# Editing a nanobody against archaeal histone A2

The target is archaeal histone A2 from *Candidatus* Prometheoarchaeum syntrophicum.

Target sequence: MAKKKSKKIIINSKSQTNFMSKAPIKRFMKEQGASLVSDGAIELLIEQLEMQAKRTTKKALSLVKDEKRKRLSADDIVWASRE

Starting nanobody, numbered sequentially: QVQLVESGGGLVQAGDSLRLSCAASGRTDDIFVVAWFRQAPGKEREFVAAIRQIRGTTYYADSVRGRFTISKDNAKNTVNLRMNSLKSEDTAIYYCAALVNLRVLDNITDSLFNYWGQGTQVTVSS

A model of the two together, with the target as the first chain:
């Protein structure tokens, strides 16, 4: 049973949400010791970071809403960041 | 604990367009990729299109490239597949699937995906 490995995958580089830029993230990765960094590595790291930021923000917002407040504060982020 | 519900299937004629929707509920914040797969009678289920939820990167099988467009609507928690220039070969049950792990997508197979909808029938008559 042959794997269908030759299918061409077309990547649409138009991002719908582009909050973190590659250049600053690449610079950060190099500062942590990554002398050579592929574009794919940068993109996946950004995806992981933006997902975590999304989860933390939504968890923090649930507390704000439960306490009937409007402002998301640093304490909400601290609470939401606990594992 | 992600639920996926497909809609928009139906009977159309060759050359027509059709729009499928996949509605996600449950722990939708865990979804990294939503994909469409299809299965024609007597055939293996095959990849059609995928979209990364965070960055919006899209992927297409060669057989649908240029005819199908996958997109997401974050406000509605939906992923849509617009299918143009439909052919009889596009007749299949179309499944929505969700991937909740970070993965390199260089070979997209159904085994990568954690959650699946029940499918919606698309029939293209000549």
């Amino acid at each position: 049973m042959a794997k269908k490995k030759s299918k061409k995958i077309i990547i649409n580089s138009k991002s719908q949400t582009n909050f973190m830029s590659k250049a600053p993230i690449k610079r950060f990765m190099k500062e942590q010791g990554a002398s050579l960094v592929s574009d794919g590595a940068i993109e996946l790291l950004i995806e992981q970071l933006e997902m975590q930021a999304k989860r933390t923000t939504k968890k923090a917002l649930s507390l704000v809403k439960d306490e009937k407040r409007k402002r998301l504060s640093a304490d909400d982020i601290v609470w939401a960041s606990r594992e | 604990q992600v639920q996926l519900v497909e809609s928009g299937g139906g009977l159309v004629q060759a050359g027509d367009s059709l729009r499928l929707s996949c509605a996600a509920s449950g722990r939708t914040d865990d979804i990294f990729v939503v994909a469409w797969f299809r299965q024609a009678p007597g055939k293996e289920r095959e990849f059609v299109a995928a979209i990364r939820q965070i960055r919006g990167t899209t992927y297409y099988a060669d057989s649908v490239r240029g005819r199908f467009t996958i997109s997401k609507d974050n406000a509605k928690n939906t992923v849509n597949l617009r299918m143009n220039s439909l052919k009889s070969e596009d007749t299949a049950i179309y499944y929505c699937a969700a991937l909740v792990n970070l993965r390199v997508l260089d070979n997209i197979t159904d085994s990568l995906f954690n959650y699946w909808g029940q499918g919606t029938q698309v029939t293209v008559s000549s």

All structures and binding effects described here are computed predictions, not measurements.

## CDR2 and its neighboring loops

What happens when I54D and V104D are made together? Ile54 in CDR2 rests against the target's Glu47, Glu50 and Met51, while Val104 in CDR3 grazes its Leu44. Predicted binding is sharply reduced, and the mutant cannot be placed reliably. An aspartate between two glutamates would probably be repelled, though either edit could be responsible. The starting design remains the template.

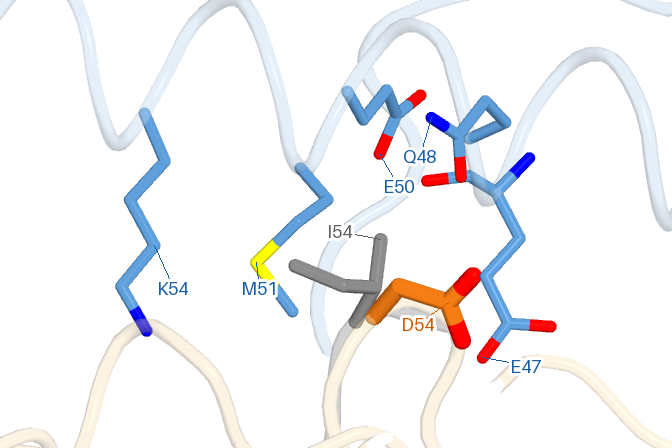
I54D overlaid on the template's pose near target Glu47, Glu50 and Met51, with the old side chain gray, the new one orange and target residues blue. Each close-up shows one of several predicted models, with close polar atoms joined by dashes; the text goes by what most predictions agree on, which may be fewer bonds.

How do R55L and Y59V fare? The binder's Arg55 forms a salt bridge with target Glu50, touches Ile46 and hydrogen-bonds to Ser15, Asn18 and Met20. Its Tyr59 lies on target Ile9 and Ile11. Predicted binding is essentially unchanged. Leu55 leans on target Asn18, Glu43 and Glu47, and Val59 only brushes Ile9, so the arginine's polar network appears dispensable.

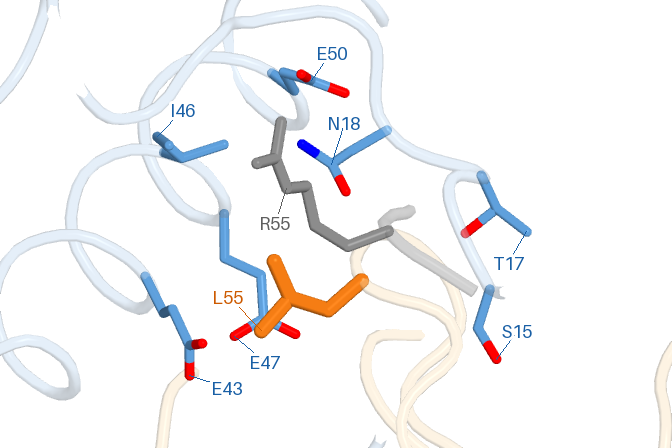
R55L among target Asn18, Glu43, Glu47 and Glu50.

What does T58Q do? Thr58 hydrogen-bonds to the backbone of target Asn12. The edit is predicted to be harmless. Gln58 keeps the backbone-to-backbone bond, which needs no particular side chain, and makes its own contact with Asn12.

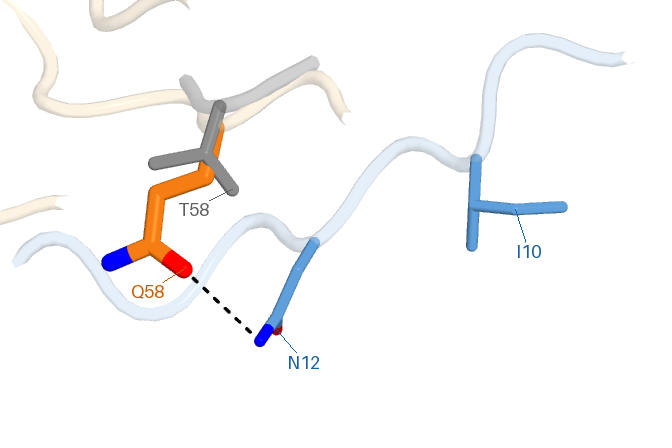
T58Q beside target Ile10 and Asn12.

What about F32W with N107D? Phe32 in CDR1 sits against target Glu47 and Met51, and Asn107 in CDR3 skims target Lys5 and Ile9. Predicted binding stays about level. Trp32 additionally reaches target Gln48 and Asp107 pairs with target Lys4, but these extra contacts bring no evident gain.

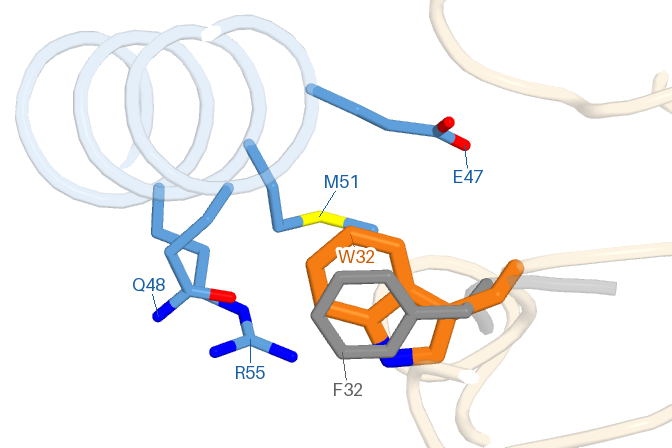
F32W near target Glu47, Gln48 and Met51.

And N107D alone? With only Asn107's light contact with target Lys5 and Ile9 at stake, predicted binding is again unchanged. Asp107 just grazes Ile9, and the Lys4 salt bridge is absent, suggesting that the target's lysine-rich tail is an unreliable partner.

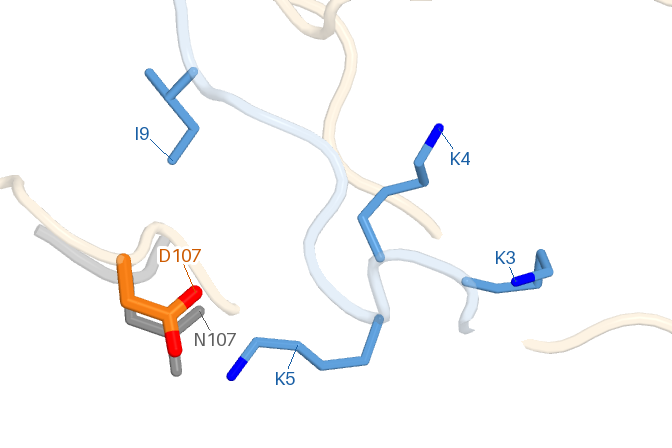
N107D near target Lys4, Lys5 and Ile9.

How does R52K compare? Arg52 in CDR2 forms a salt bridge with target Glu47. The swap is expected to neither help nor hurt. Lys52 preserves the bridge, so either positive side chain seems to serve, although the binder's Asp29 loses its bridges to target Lys54 and Lys58.

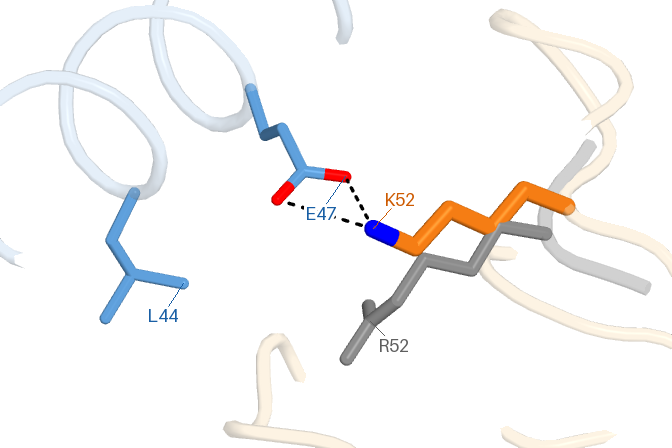
R52K beside target Leu44 and Glu47.

## In and around the binding loops

Does V34M matter? Val34 in CDR1 has no consistent contact with the target. Predicted binding is unchanged, probably because methionine makes none either.

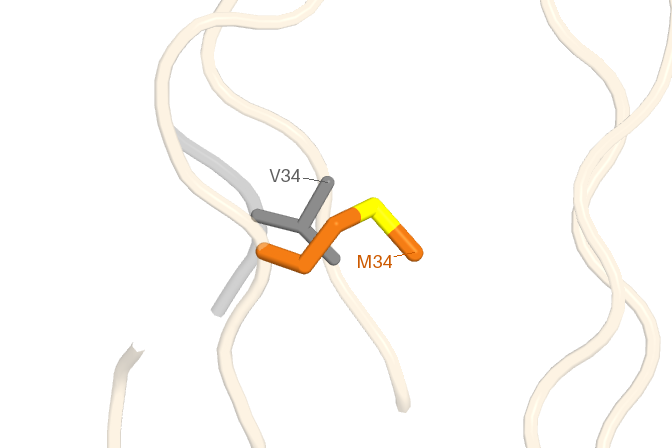
V34M, with no target residue close enough to show.

What comes of T57W? Thr57 in CDR2 lightly touches target Ile11 and Asn12. The edit is predicted to be harmless, but no more. Trp57 spreads across target Asn12, Lys14 and Glu43, hydrogen-bonding to the last. Covering such polar residues may cost as much in displaced water as it returns.

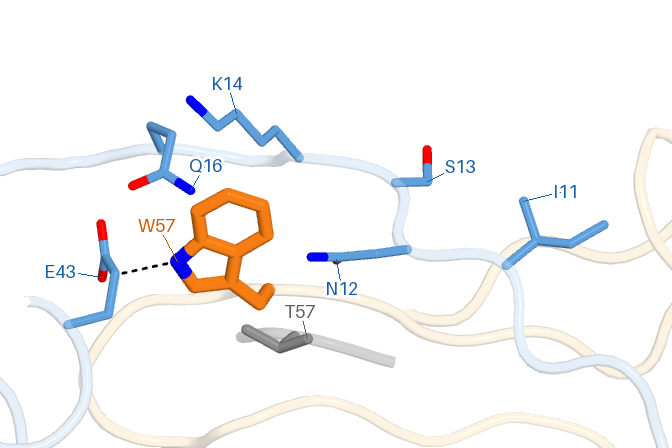
T57W near target Asn12, Lys14 and Glu43.

What is the effect of V100T? Val100 in CDR3 makes no lasting target contact. Predicted binding holds steady, and the similarly shaped threonine also stays clear of the histone.

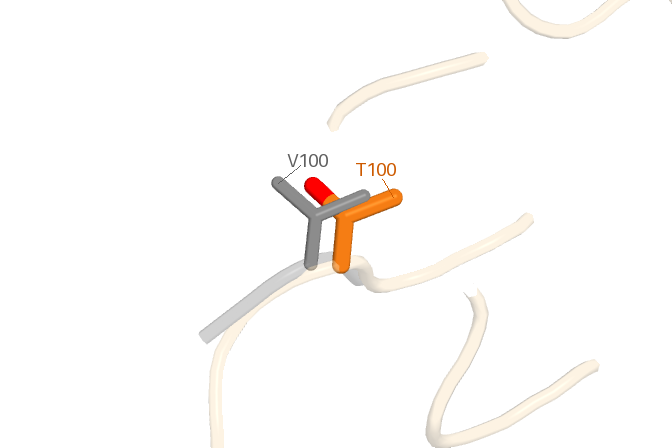
V100T, with no target residue in range.

## CDR1 and CDR3 along the target's helix

How does the binder respond to D30G with D106S? Asp30 in CDR1 forms a salt bridge with target Arg55, and Asp106 in CDR3 brushes target Ile9. This mutant is a poorer predicted binder. Gly30 merely skims target Met51 and Arg55, Ser106 makes no stable contact, and the binder's Asp29 lets go of target Lys54 and Lys58. Losing CDR1's hold on this basic patch is a likely cause, though neither edit is tested alone.

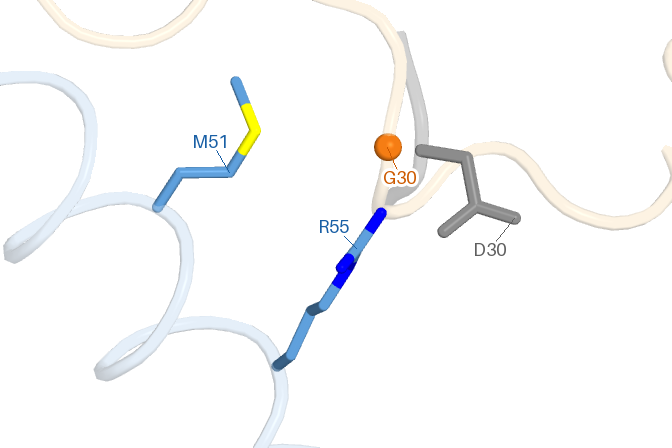
D30G beside target Met51 and Arg55.

What if D30G accompanies Y59T? These edits replace the partner of target Arg55 and the ring that covers target Ile9 and Ile11. Predicted binding is greatly reduced, and no dependable arrangement of the complex emerges. Weakening two separate anchors at once may be too much.

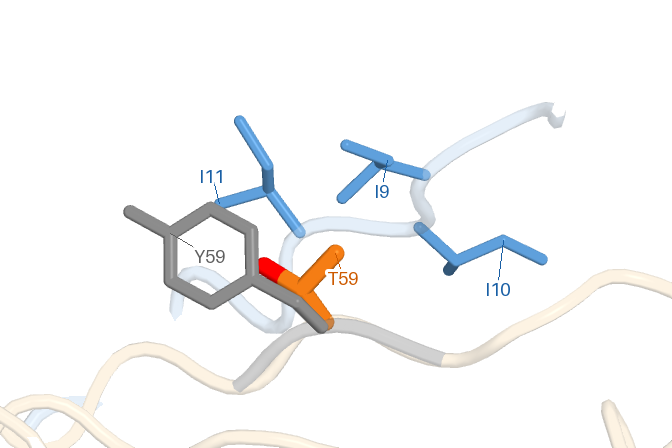
Y59T superimposed on the template's pose near target Ile9, Ile10 and Ile11.

What does L102R bring? Leu102 in CDR3 nestles against target Leu44 and Glu47. The edit is expected to hurt badly, leaving the binding mode uncertain. Despite the nearby glutamate, this spot seems to need a nonpolar side chain.

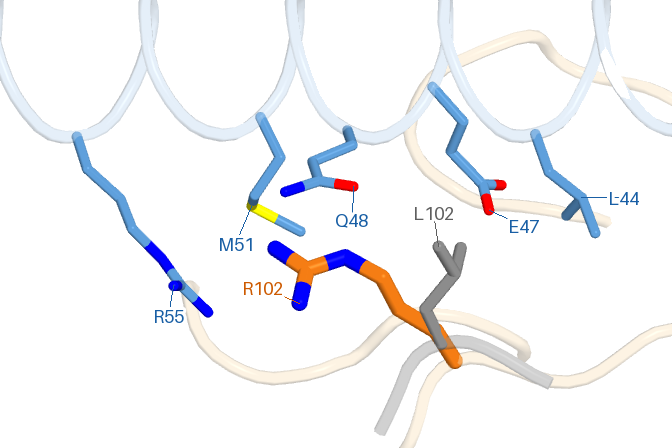
L102R near target Leu44, Glu47 and Gln48.

How do F32R and T58Q work together? Phe32 contacts target Glu47 and Met51, while Thr58 bonds to target Asn12. The mutant is a better predicted binder and becomes the template. Arg32 forms a salt bridge with Glu47, hydrogen-bonds to target Gln48 and still lies against Met51, despite the like charge of target Arg55 nearby. Gln58 stays bonded to Asn12. Since T58Q alone made little difference, Arg32 probably drives the gain, offering polar partners that neither aromatic ring provided.

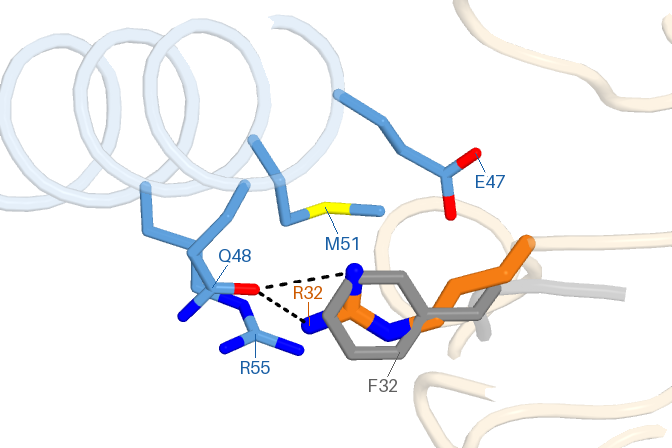
F32R among target Glu47, Gln48, Met51 and Arg55.

Does N107D behave differently on this template? Asn107 here only skims target Ile9. Predicted binding is unchanged, and Asp107 makes the same marginal contact, so the edit is left behind.

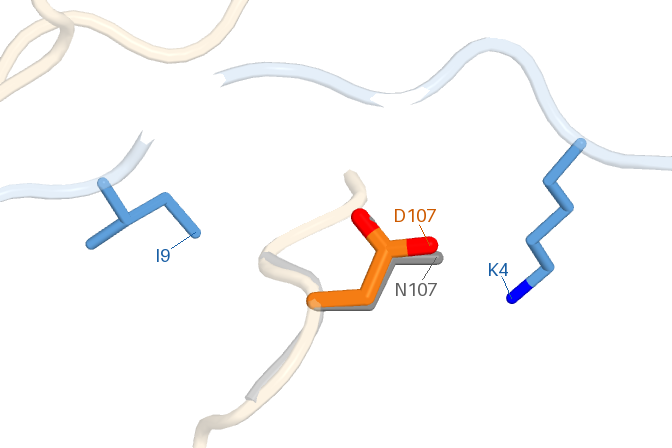
N107D near target Lys4 and Ile9.

## The target's strand and loop, and the flanking contacts

What follows from R55S? The binder's Arg55 now bridges to target Glu43 and Glu50, touches Ile46 and bonds to the backbone of Met20. Predicted binding is improved, and Ser55 joins the template. It pairs backbone to backbone with target Thr17, while the binder's Gly56 and Thr57 gain hydrogen bonds to target Ser15 and Gln16. A small residue may let the two loops settle together in a way that arginine and leucine do not.

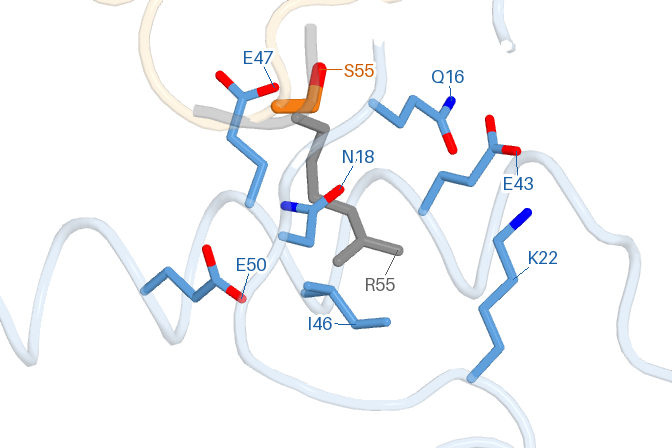
R55S near target Gln16, Asn18, Glu43 and Glu50.

Where does Y59R lead? Tyr59 covers Ile9 and Ile11 on the target's strand. The edit is predicted to be very harmful. Arg59 finds no steady partner, and the binder's Gly56 and Gln58 lose their bonds to target Ser15 and Asn12. A charge probably suits these isoleucines poorly, whereas nonpolar valine was tolerated alongside R55L.

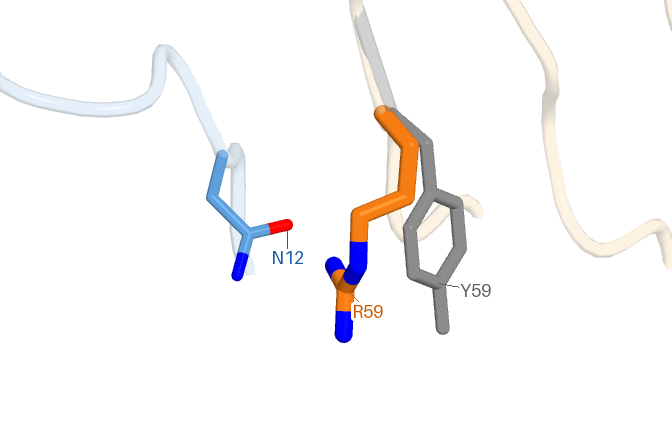
Y59R near target Asn12, with the previous binder superimposed on the new pose.

What about pairing I31W with L102T? Ile31 in CDR1 grazes target Met51, and Leu102 rests on target Glu47. This mutant is a far poorer predicted binder, with no trustworthy placement on the histone. A second polar replacement for Leu102 fits a need for nonpolar packing, but the bulky tryptophan could also be responsible.

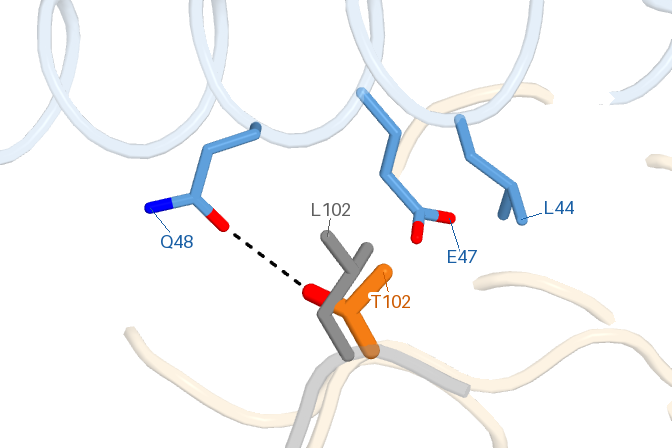
L102T near target Leu44, Glu47 and Gln48.

What does T28E change? Thr28 in CDR1 has no regular contact with the target. The edit is predicted to be helpful and is kept. Glu28 makes no steady contact either, so direct interactions do not explain the gain. Elsewhere, the binder's Asp29 adds a hydrogen bond to target Lys54, its Ile54 and Ser55 add bonds to target Thr17, and its Gly56 loses the one to Ser15. Longer-range attraction to the helix's basic patch may contribute.

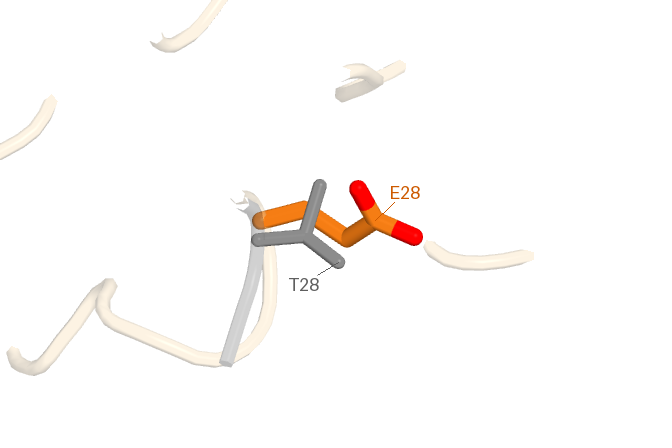
T28E, with no target residue near enough to draw.

## What the histone asks of a binder

The best design carries T28E, F32R, R55S and T58Q. It is a far better predicted binder than the starting nanobody, although its modelled interface is only moderately certain.

Its sequence is: QVQLVESGGGLVQAGDSLRLSCAASGREDDIRVVAWFRQAPGKEREFVAAIRQISGTQYYADSVRGRFTISKDNAKNTVNLRMNSLKSEDTAIYYCAALVNLRVLDNITDSLFNYWGQGTQVTVSS

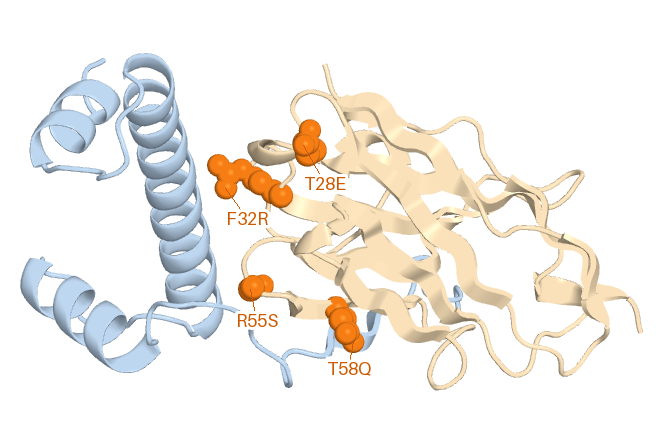
The final complex, with the target pale blue, the binder pale orange and the changed side chains as orange spheres.

Along the target's helix, the predictions favor matching charges locally. Positive side chains at binder positions 32 and 52 meet target Glu47, while Asp29 and Asp30 face the basic patch of target Lys54, Arg55 and Lys58. Glutamate is favored at neighboring position 28. The binder's Ile54 and Leu102 supply nonpolar packing around target Glu47 and are best preserved.

Along the target's strand and loop, the predictions favor backbone pairing supported by hydrophobic contact. Binder position 59 suits a nonpolar or aromatic residue over target Ile9 and Ile11. Position 58 bonds to target Asn12 with either threonine or glutamine, and a small serine at 55 accompanies pairing with target Thr17.

The predictions argue against arginine at binder positions 59 and 102. Less certainly, since the evidence comes from paired edits, they discourage an acid at 54, threonine at 59 or 102, and removal of Asp30. Tryptophan at 32 or 57, or an aspartate at 107 near the target's tail, offers no predicted advantage.